Designing an antibody Fv against a DUF296 domain-containing protein

Charged and polar groups are well solvated, so a binder that covers them must make up for the water it displaces. That is the problem posed by this site on a DUF296 domain-containing protein from a candidate division WOR-3 bacterium, where acids, lysines and amides lie among a few hydrophobic side chains.

Target sequence: MEIKKINSELFFIRLEKNEEIINSLKDFATKNKIKGAFFWGIGAGKDFLIGYYDLKKKKYLKRKIKKECEIVSFLGNISHGKNEIFVHTHIIIADKNFKIFGGHLFSAFVSVTLEIFLSKIKIKLKRQPFPEIGLNLITFKKYHQ

Starting Fv: VH: EVQLVESGGGLVQPGGSLRLSCAASGFTLSSYFMHWVRQAPGKGLEWVASIFVIIDYISYADSVKGRFTISADTSKNTAYLQMNSLRAEDTAVYYCARSFSLGFEYWGQGTLVTVSS VL: DIQMTQSPSSLSASVGDRVTITCRASQSIYTSLAWYQQKPGKAPKLLIYSASRLESGVPSRFSGSRSGTDFTLTISSLQPEDFATYYCQQKYTSRLTFGQGTKVEIK

Here is the predicted structure of the unmutated complex.
Amino acid sequence: MEIKKINSELFFIRLEKNEEIINSLKDFATKNKIKGAFFWGIGAGKDFLIGYYDLKKKKYLKRKIKKECEIVSFLGNISHGKNEIFVHTHIIIADKNFKIFGGHLFSAFVSVTLEIFLSKIKIKLKRQPFPEIGLNLITFKKYHQ
Amino acid sequence: EVQLVESGGGLVQPGGSLRLSCAASGFTLSSYFMHWVRQAPGKGLEWVASIFVIIDYISYADSVKGRFTISADTSKNTAYLQMNSLRAEDTAVYYCARSFSLGFEYWGQGTLVTVSS
Amino acid sequence: DIQMTQSPSSLSASVGDRVTITCRASQSIYTSLAWYQQKPGKAPKLLIYSASRLESGVPSRFSGSRSGTDFTLTISSLQPEDFATYYCQQKYTSRLTFGQGTKVEIK
């Protein structure tokens, strides 16, 4: 992982081959005390686990894509729950035949490089459980104890 | 705060079995790589096994492959190391550790396993 | 498996000395290397990750660098609390490996 602080609010992050994407961003956010952020990137990955949220079942339909793909779109935000950091990421990938896949990214590894720009948000972004949806959502309402 | 607590170590005869537990608190275990690392008395660190539950990722050192099984129970937030066909050279302090992609930032206190007649 | 060869296996130094420990990977691992400190009877402690990045709470006298497959841990001015064994570790492959360790003894 290469990190460059461009200014007080902007970072460049380049992930290397075989680095796991979600945990690398969690590590970055923890070590740099990121209160909240949004990010975008492009690169190449492998061993993707993506999901589609079924609201009626309150569950993700998950799909594994083990092949190497271009990362055409990589977008997300960083926020905080009670006991954890959330790296909420959606991805669009293309295989060697230009077939497209996309969804909520649970995990992937870098196959060549992943170049990420990350913008800090000066306030702490907080997530709370929303039982009617079944997800932890960013909210500016007070925490329940 | 993040905490890892190993248990289940003890004295066992060669050919015997033992199950180690690593109870995690302060984080969701399934969201991170979890590792077992051992250290024989007076020796260096040896990686044993890793698990990343979300993608069903499991990896073993050659020295334990086929004899040891790493697993996790997400409902108990606990990782396990099932050790079968134990040998004298398996005698060590066994640590569990958590990593992001880049380093083992949290370690348990270790649990001693002694394989002796 | 990737072999991590540490040098030296042990050294003696005085408080205030500059100490250098090297670790060589048997193949390219990019920056996927960590350094740990271990004191007797204690679990290892992460010092350096990603070859050169200092873990939170670790004194600035510790630094890491990389030149190809050669990695260096430097203690710029050795302190009494730095008496320990130091390990490098690669995280590039699914089969993780540690160096054999370097014991730092105070004269």

All structures and outcomes here, whether gains, losses or ties, are computed rather than measured. Residues are numbered sequentially along each chain, not by an antibody scheme.

At the start, CDR-H3 lies against the target helix spanning Asn23 to Lys31, CDR-H2 reaches target Leu49 and Phe109, and the light chain meets the target's amino terminus and its loop around Glu16. Each variant is made from the best design so far.

1. Problem: What does heavy-chain p.Ser31Thr do in CDR-H1? Solution: Predicted affinity is essentially unchanged. Both residues hydrogen-bond to target Asn23 through their backbone, which probably leaves the added methyl group little to do. The starting design is retained.

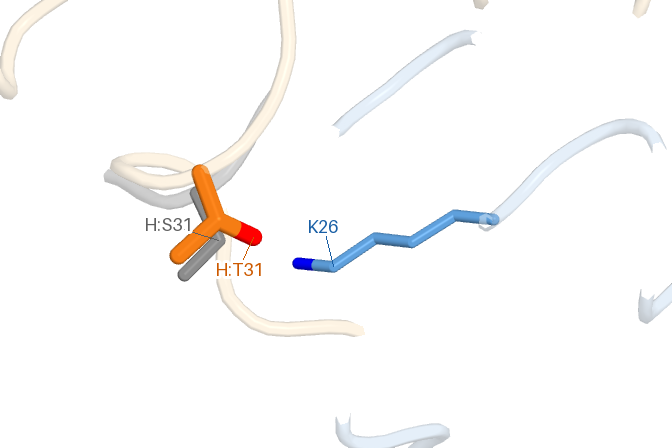
Heavy-chain p.Ser31Thr beside target Lys26, with the old side chain in gray, the new one in orange and the target in blue. In every panel, a dashed line is a polar contact in that particular model; only those that persist from model to model count as bonds in the text.

2. Problem: How do heavy-chain p.Phe52Ser and p.Phe100Tyr fare with light-chain p.Tyr49Ala? Solution: The variant ranks far lower and is dropped. Heavy-chain Tyr100 keeps its helix packing and adds hydrogen bonds to target Asn23 and Thr30. However, heavy-chain Ser52 loses the old ring's contact with target Glu20, and light-chain Ala49 hardly reaches target Lys31. Removing two aromatic surfaces may cost more than the new bonds repay.

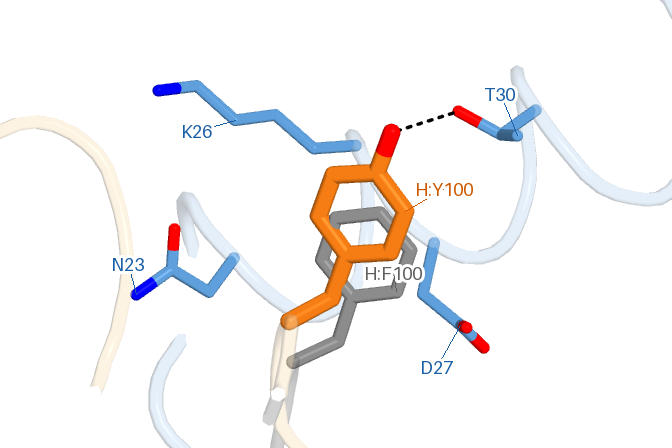
Heavy-chain p.Phe100Tyr with target Asn23, Lys26, Asp27 and Thr30.

3. Problem: What follows from heavy-chain p.Phe52Gly plus light-chain p.Ser32Asp? Solution: The pair is predicted to destabilize the complex greatly and is discarded. No reliable binding geometry emerges, so only the old contacts offer clues. Glycine removes the ring that rests on target Glu20, while aspartate could be repelled by target Glu16 and Glu19.

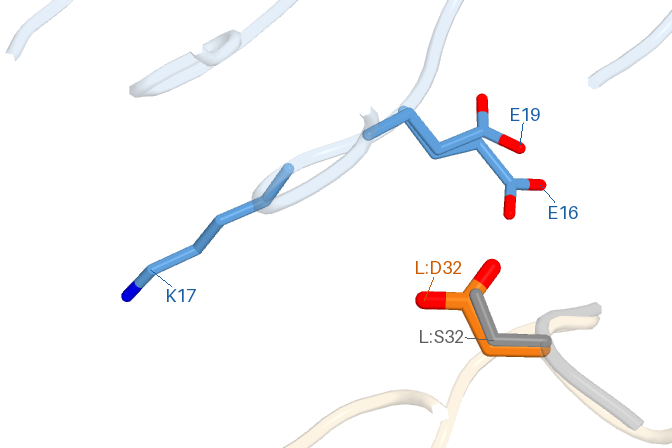
Light-chain p.Ser32Asp, overlaid on the earlier design's pose, with target Glu16, Lys17 and Glu19.

4. Problem: What about light-chain p.Ser32Tyr alone? Solution: Predicted affinity falls sharply, and serine stays. This CDR-L1 serine only grazes target Glu16 and Glu19, yet with tyrosine the Fv cannot be placed with confidence. A rigid ring may be hard to accommodate beside that loop.

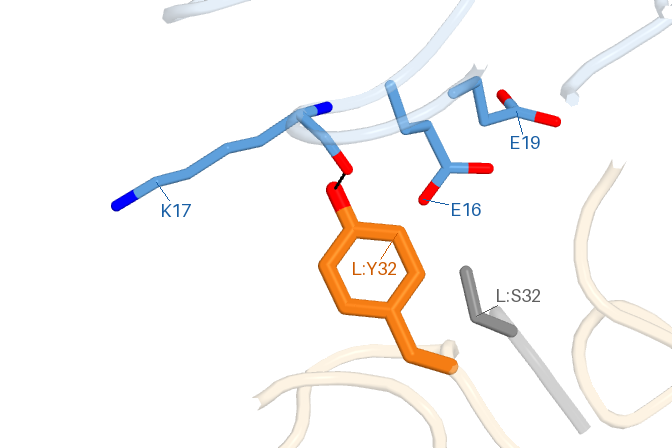
Light-chain p.Ser32Tyr near target Glu16, Lys17 and Glu19.

5. Problem: How does CDR-H3 respond to heavy-chain p.Ser101Gln? Solution: The modelled interaction gets stronger, and the mutation is carried forward. Serine's hydrogen bond to target Ser24 gives way to one with the backbone of target Glu20, and glutamine lies against target Glu19, Glu20 and Asn23. Engaging the loop just before the helix plausibly accounts for the gain.

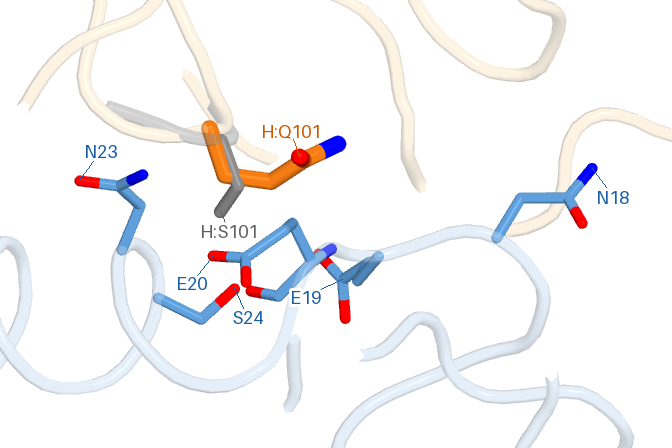
Heavy-chain p.Ser101Gln among target Glu19, Glu20, Asn23 and Ser24.

6. Problem: What is the effect of heavy-chain p.Phe100Lys with light-chain p.Thr31Ser? Solution: The combination is expected to reduce affinity severely and is not kept. Its placement is too uncertain to read new contacts. Lysine replaces a ring spread over target Asn23, Lys26, Asp27 and Thr30, while serine trims a threonine that bonds to target Met1 and Glu16. Either could weaken packing.

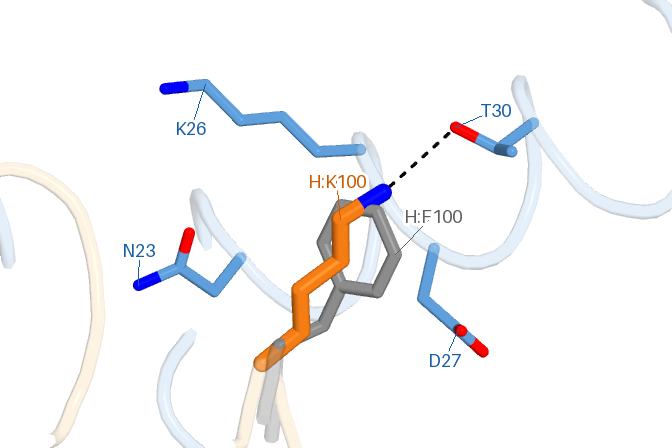
Heavy-chain p.Phe100Lys with target Asn23, Lys26, Asp27 and Thr30.

7. Problem: What happens with heavy-chain p.Ile55Gln and p.Tyr57Arg in CDR-H2? Solution: Predicted affinity rises, and both enter the best design so far. Heavy-chain Gln55 gives up isoleucine's contact with target Leu49 but hydrogen-bonds to target Ser107 and the Asp47 backbone, while its own backbone bonds to target Lys64. Heavy-chain Arg57 adds a salt bridge to target Asp47. Both positions still touch target Phe109, now joined by heavy-chain Phe52. The pair seems to supply polar partners while keeping that ring covered, though the two contributions cannot be separated.

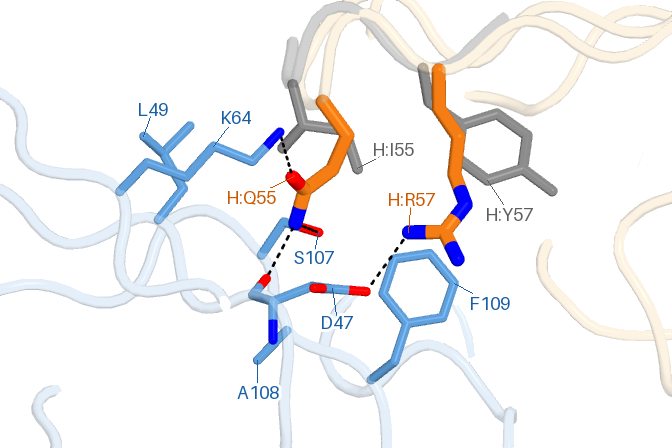
Heavy-chain p.Ile55Gln and p.Tyr57Arg with target Asp47, Leu49, Lys64, Ser107 and Phe109.

8. Problem: Where does heavy-chain p.Leu102Ile with light-chain p.Ser50Ala and p.Tyr92Arg rank? Solution: It ranks much lower and is set aside. Heavy-chain Ile102 loses leucine's contacts with target Met1 and Asp27, and light-chain Ala50 has no hydroxyl for the Met1 backbone. Light-chain Arg92 bonds to the backbone of target Lys17 but releases Asn18. A looser hold on the target's amino terminus may be part of the cost.

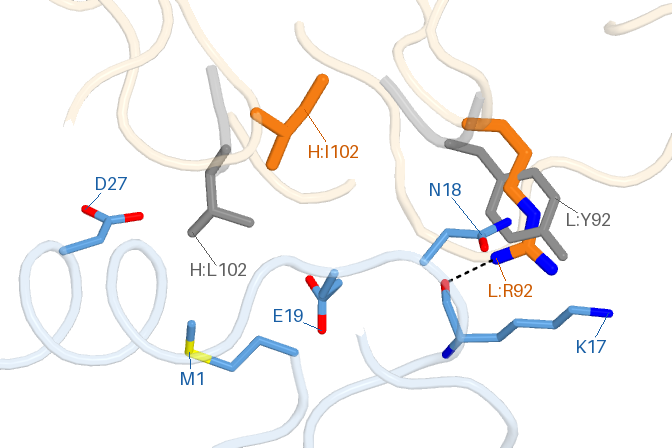
Light-chain p.Tyr92Arg and heavy-chain p.Leu102Ile with target Met1, Lys17, Asn18 and Asp27.

9. Problem: What comes of combining heavy-chain p.Ser31Thr, p.Gln101Ser and p.Phe104Leu? Solution: The set is predicted to stabilize the complex, and all three are kept. The restored heavy-chain Ser101 now hydrogen-bonds to both target Ser24 and the Glu20 backbone, uniting its original bond with glutamine's. Heavy-chain Thr31 keeps the backbone bond to target Asn23, and heavy-chain position 104 has no persistent target contact before or after. Leucine might adjust how CDR-H3 sits, but the contacts do not establish which mutation helps.

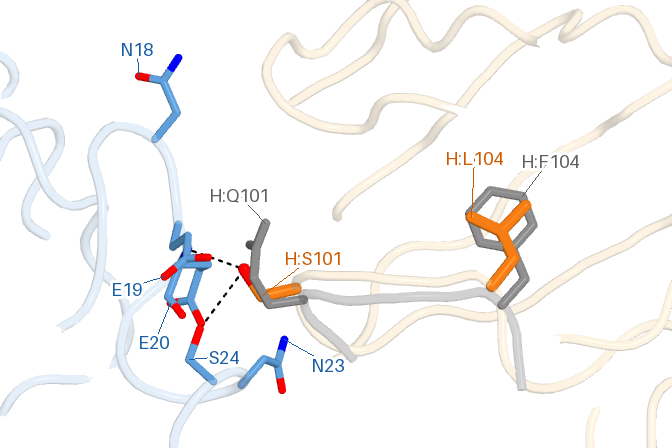
Heavy-chain p.Gln101Ser and p.Phe104Leu with target Glu19, Glu20, Asn23 and Ser24.

10. Problem: How does heavy-chain p.Ile54Met fare alongside light-chain p.Tyr49Lys and p.Ser50Leu? Solution: The modelled interaction gets far weaker, so none is adopted. Methionine makes fuller contact with target Leu49 and Phe106, and light-chain Lys49 leaves target Lys31 to pair with Asp27. Light-chain Leu50 touches target Met1 without serine's hydrogen bond. Also lost are the salt bridge from light-chain Glu55 to target Lys31 and the bond from heavy-chain Ser101 to target Glu20. These polar losses may outweigh the new contacts.

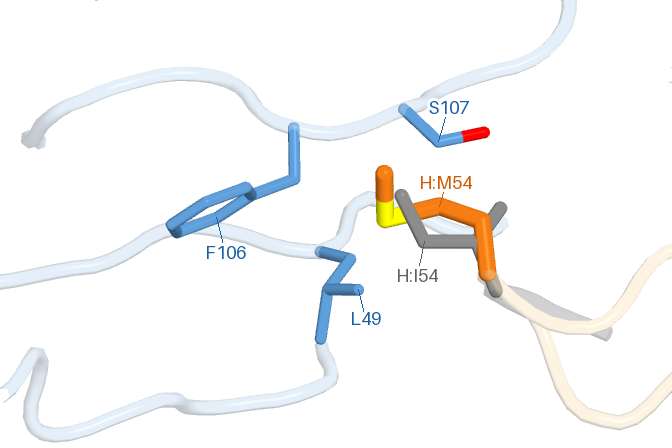
Heavy-chain p.Ile54Met beside target Leu49, Phe106 and Ser107.

11. Problem: What do light-chain p.Thr31Gly and p.Ser32Arg do together? Solution: Predicted affinity falls steeply, and the pair is dropped. Arginine reaches the backbone of target Lys17 and Asn18 and lies against Glu19, but glycine forfeits threonine's bonds to target Met1 and Glu16. Light-chain Tyr30 also leaves target Glu16, and light-chain Ser50 loses its bond to target Met1, suggesting that a connected network is disrupted.

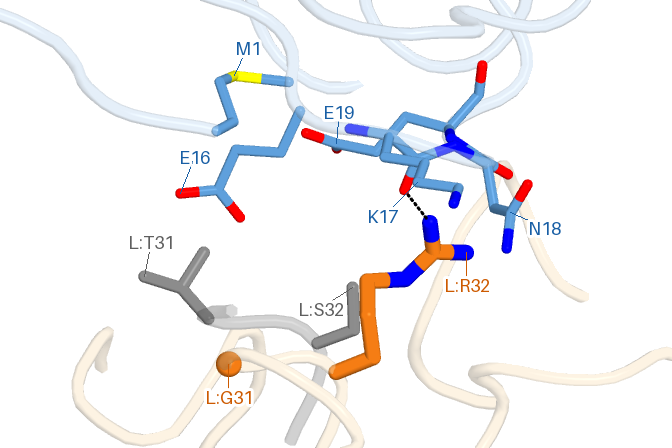
Light-chain p.Thr31Gly and p.Ser32Arg with target Met1 and Glu16 through Glu19.

12. Problem: How does heavy-chain p.Ser101His compare? Solution: It ranks lower, so serine remains. Histidine hydrogen-bonds to target Glu19 and Ser24 but misses the Glu20 backbone, and heavy-chain Phe100 loses contact with target Asn23. Both favored variants at this position make the Glu20 bond, which hints that it matters more than side-chain size.

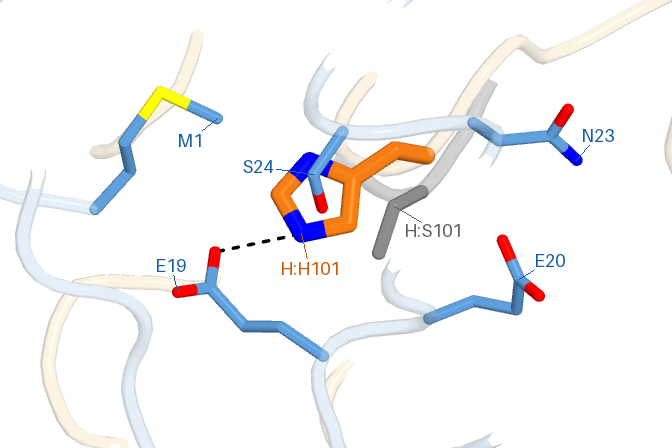
Heavy-chain p.Ser101His among target Met1, Glu19, Glu20, Asn23 and Ser24.

13. Problem: What results from heavy-chain p.Thr28Val and p.Arg57Gly with light-chain p.Tyr49Arg? Solution: They are expected to reduce affinity greatly and are discarded. Heavy-chain Gly57 loses both the salt bridge to target Asp47 and the contact with Phe109. Light-chain Arg49 trades target Lys31 for a salt bridge to Asp27, and light-chain Ser50 loses its bond to target Met1. Heavy-chain position 28 only brushes target Glu84 either way, making the other two mutations likelier causes.

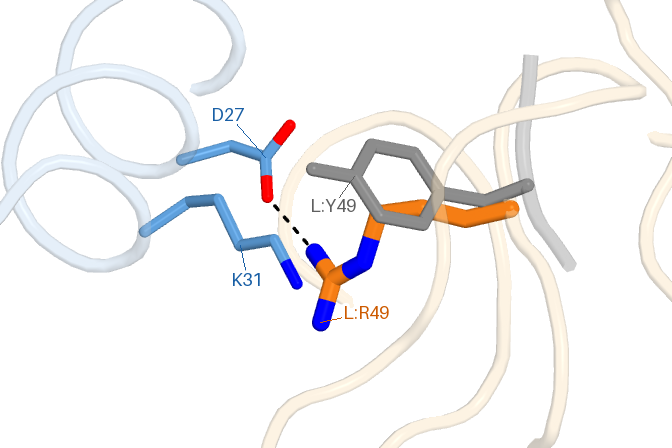
Light-chain p.Tyr49Arg with target Asp27 and Lys31.

14. Problem: What if heavy-chain p.Thr31Ser accompanies light-chain p.Thr31Tyr? Solution: The variant ranks far lower and is not kept. Tyrosine still touches target Glu16 but lacks threonine's hydrogen bonds to it and to Met1, and light-chain Tyr30 and Tyr92 lose packing along the same target loop. The heavy-chain mutation preserves its bond to target Asn23 and reverses an exchange that is neutral in variant 1, so the light-chain mutation is probably responsible.

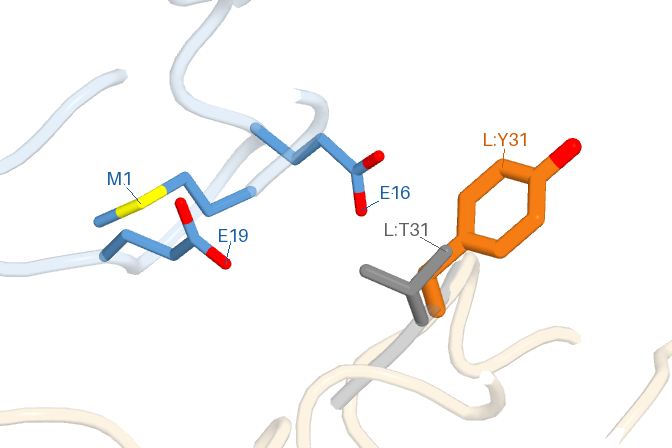
Light-chain p.Thr31Tyr with target Met1, Glu16 and Glu19.

15. Problem: What does light-chain p.Tyr49Trp do in the framework? Solution: Predicted affinity holds about level, and tyrosine stays. Tryptophan maintains contact with target Lys31 and extends to Met1 and Asp27. Either ring apparently suits the lysine, and the extra contact brings no evident benefit.

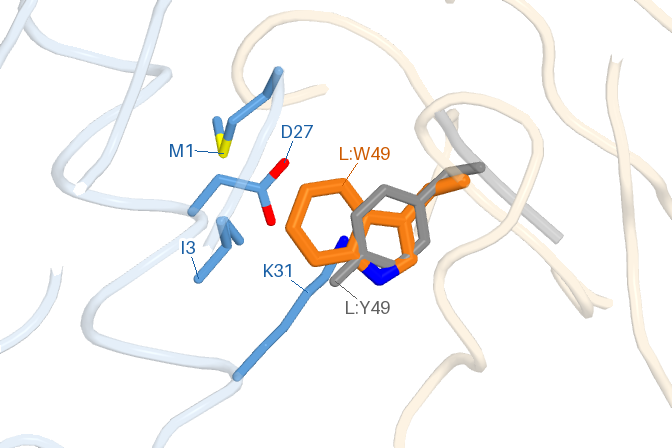
Light-chain p.Tyr49Trp with target Met1, Ile3, Asp27 and Lys31.

16. Problem: How does light-chain p.Tyr92Phe fare in CDR-L3? Solution: It ranks about the same and is not adopted. Both rings rest against target Lys17 and Asn18, and the hydrogen bond to Asn18 comes from the binder's backbone, so the hydroxyl appears dispensable.

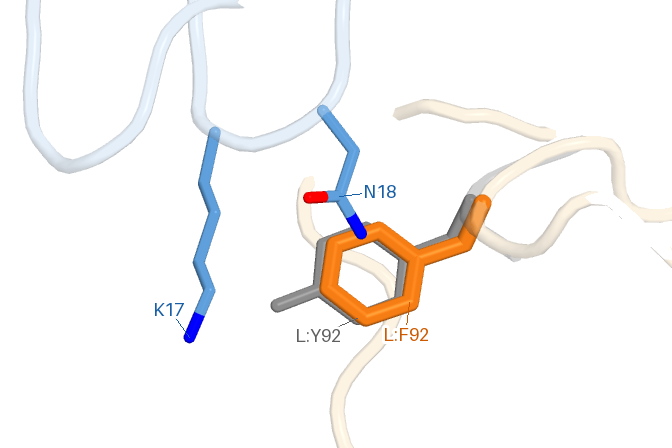
Light-chain p.Tyr92Phe beside target Lys17 and Asn18.

The best design overall is variant 9, which ranks far higher than the start and has a confidently predicted interface. It carries heavy-chain p.Ser31Thr, p.Ile55Gln, p.Tyr57Arg and p.Phe104Leu. Heavy-chain position 101 is serine again, and the light chain is unchanged.

Final Fv: VH: EVQLVESGGGLVQPGGSLRLSCAASGFTLSTYFMHWVRQAPGKGLEWVASIFVIQDRISYADSVKGRFTISADTSKNTAYLQMNSLRAEDTAVYYCARSFSLGLEYWGQGTLVTVSS VL: DIQMTQSPSSLSASVGDRVTITCRASQSIYTSLAWYQQKPGKAPKLLIYSASRLESGVPSRFSGSRSGTDFTLTISSLQPEDFATYYCQQKYTSRLTFGQGTKVEIK

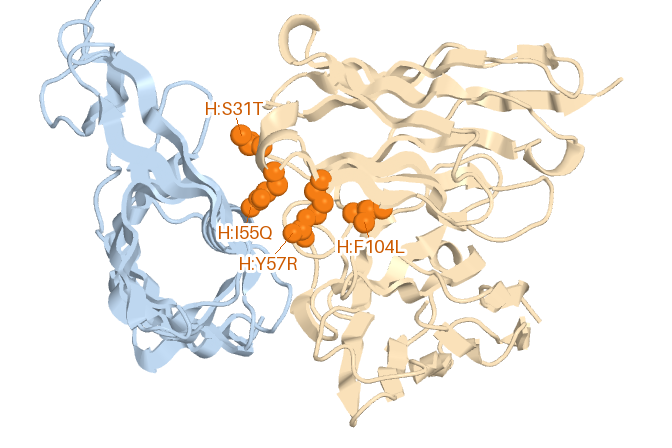
The whole final complex, with the target in pale blue, the binder in pale orange and side chains that differ from the start as orange spheres.

Against this target, the predictions favor well-placed polar groups set among aromatic rings. Around target Asp47, Ser107 and Phe109, they favor heavy-chain Gln55 and Arg57 together, long side chains that can both pack and bond. Heavy-chain position 101 appears to need a donor for the target Glu20 backbone. At target Met1 and Glu16, the preferred partners are the small hydroxyl residues light-chain Thr31 and Ser50, with heavy-chain Leu102 against the methionine.

The favored designs also keep rings at heavy-chain 52 over target Glu20, heavy-chain 100 along the helix, light-chain 49 against target Lys31, and light-chain 92 beside target Lys17 and Asn18. The last two tolerate another aromatic residue, although the case against removing any of these rings rests on combined mutations. The predictions argue against bulk at light-chain 31 and 32, and against gaining new packing or salt bridges at the expense of existing hydrogen bonds to the target's backbone.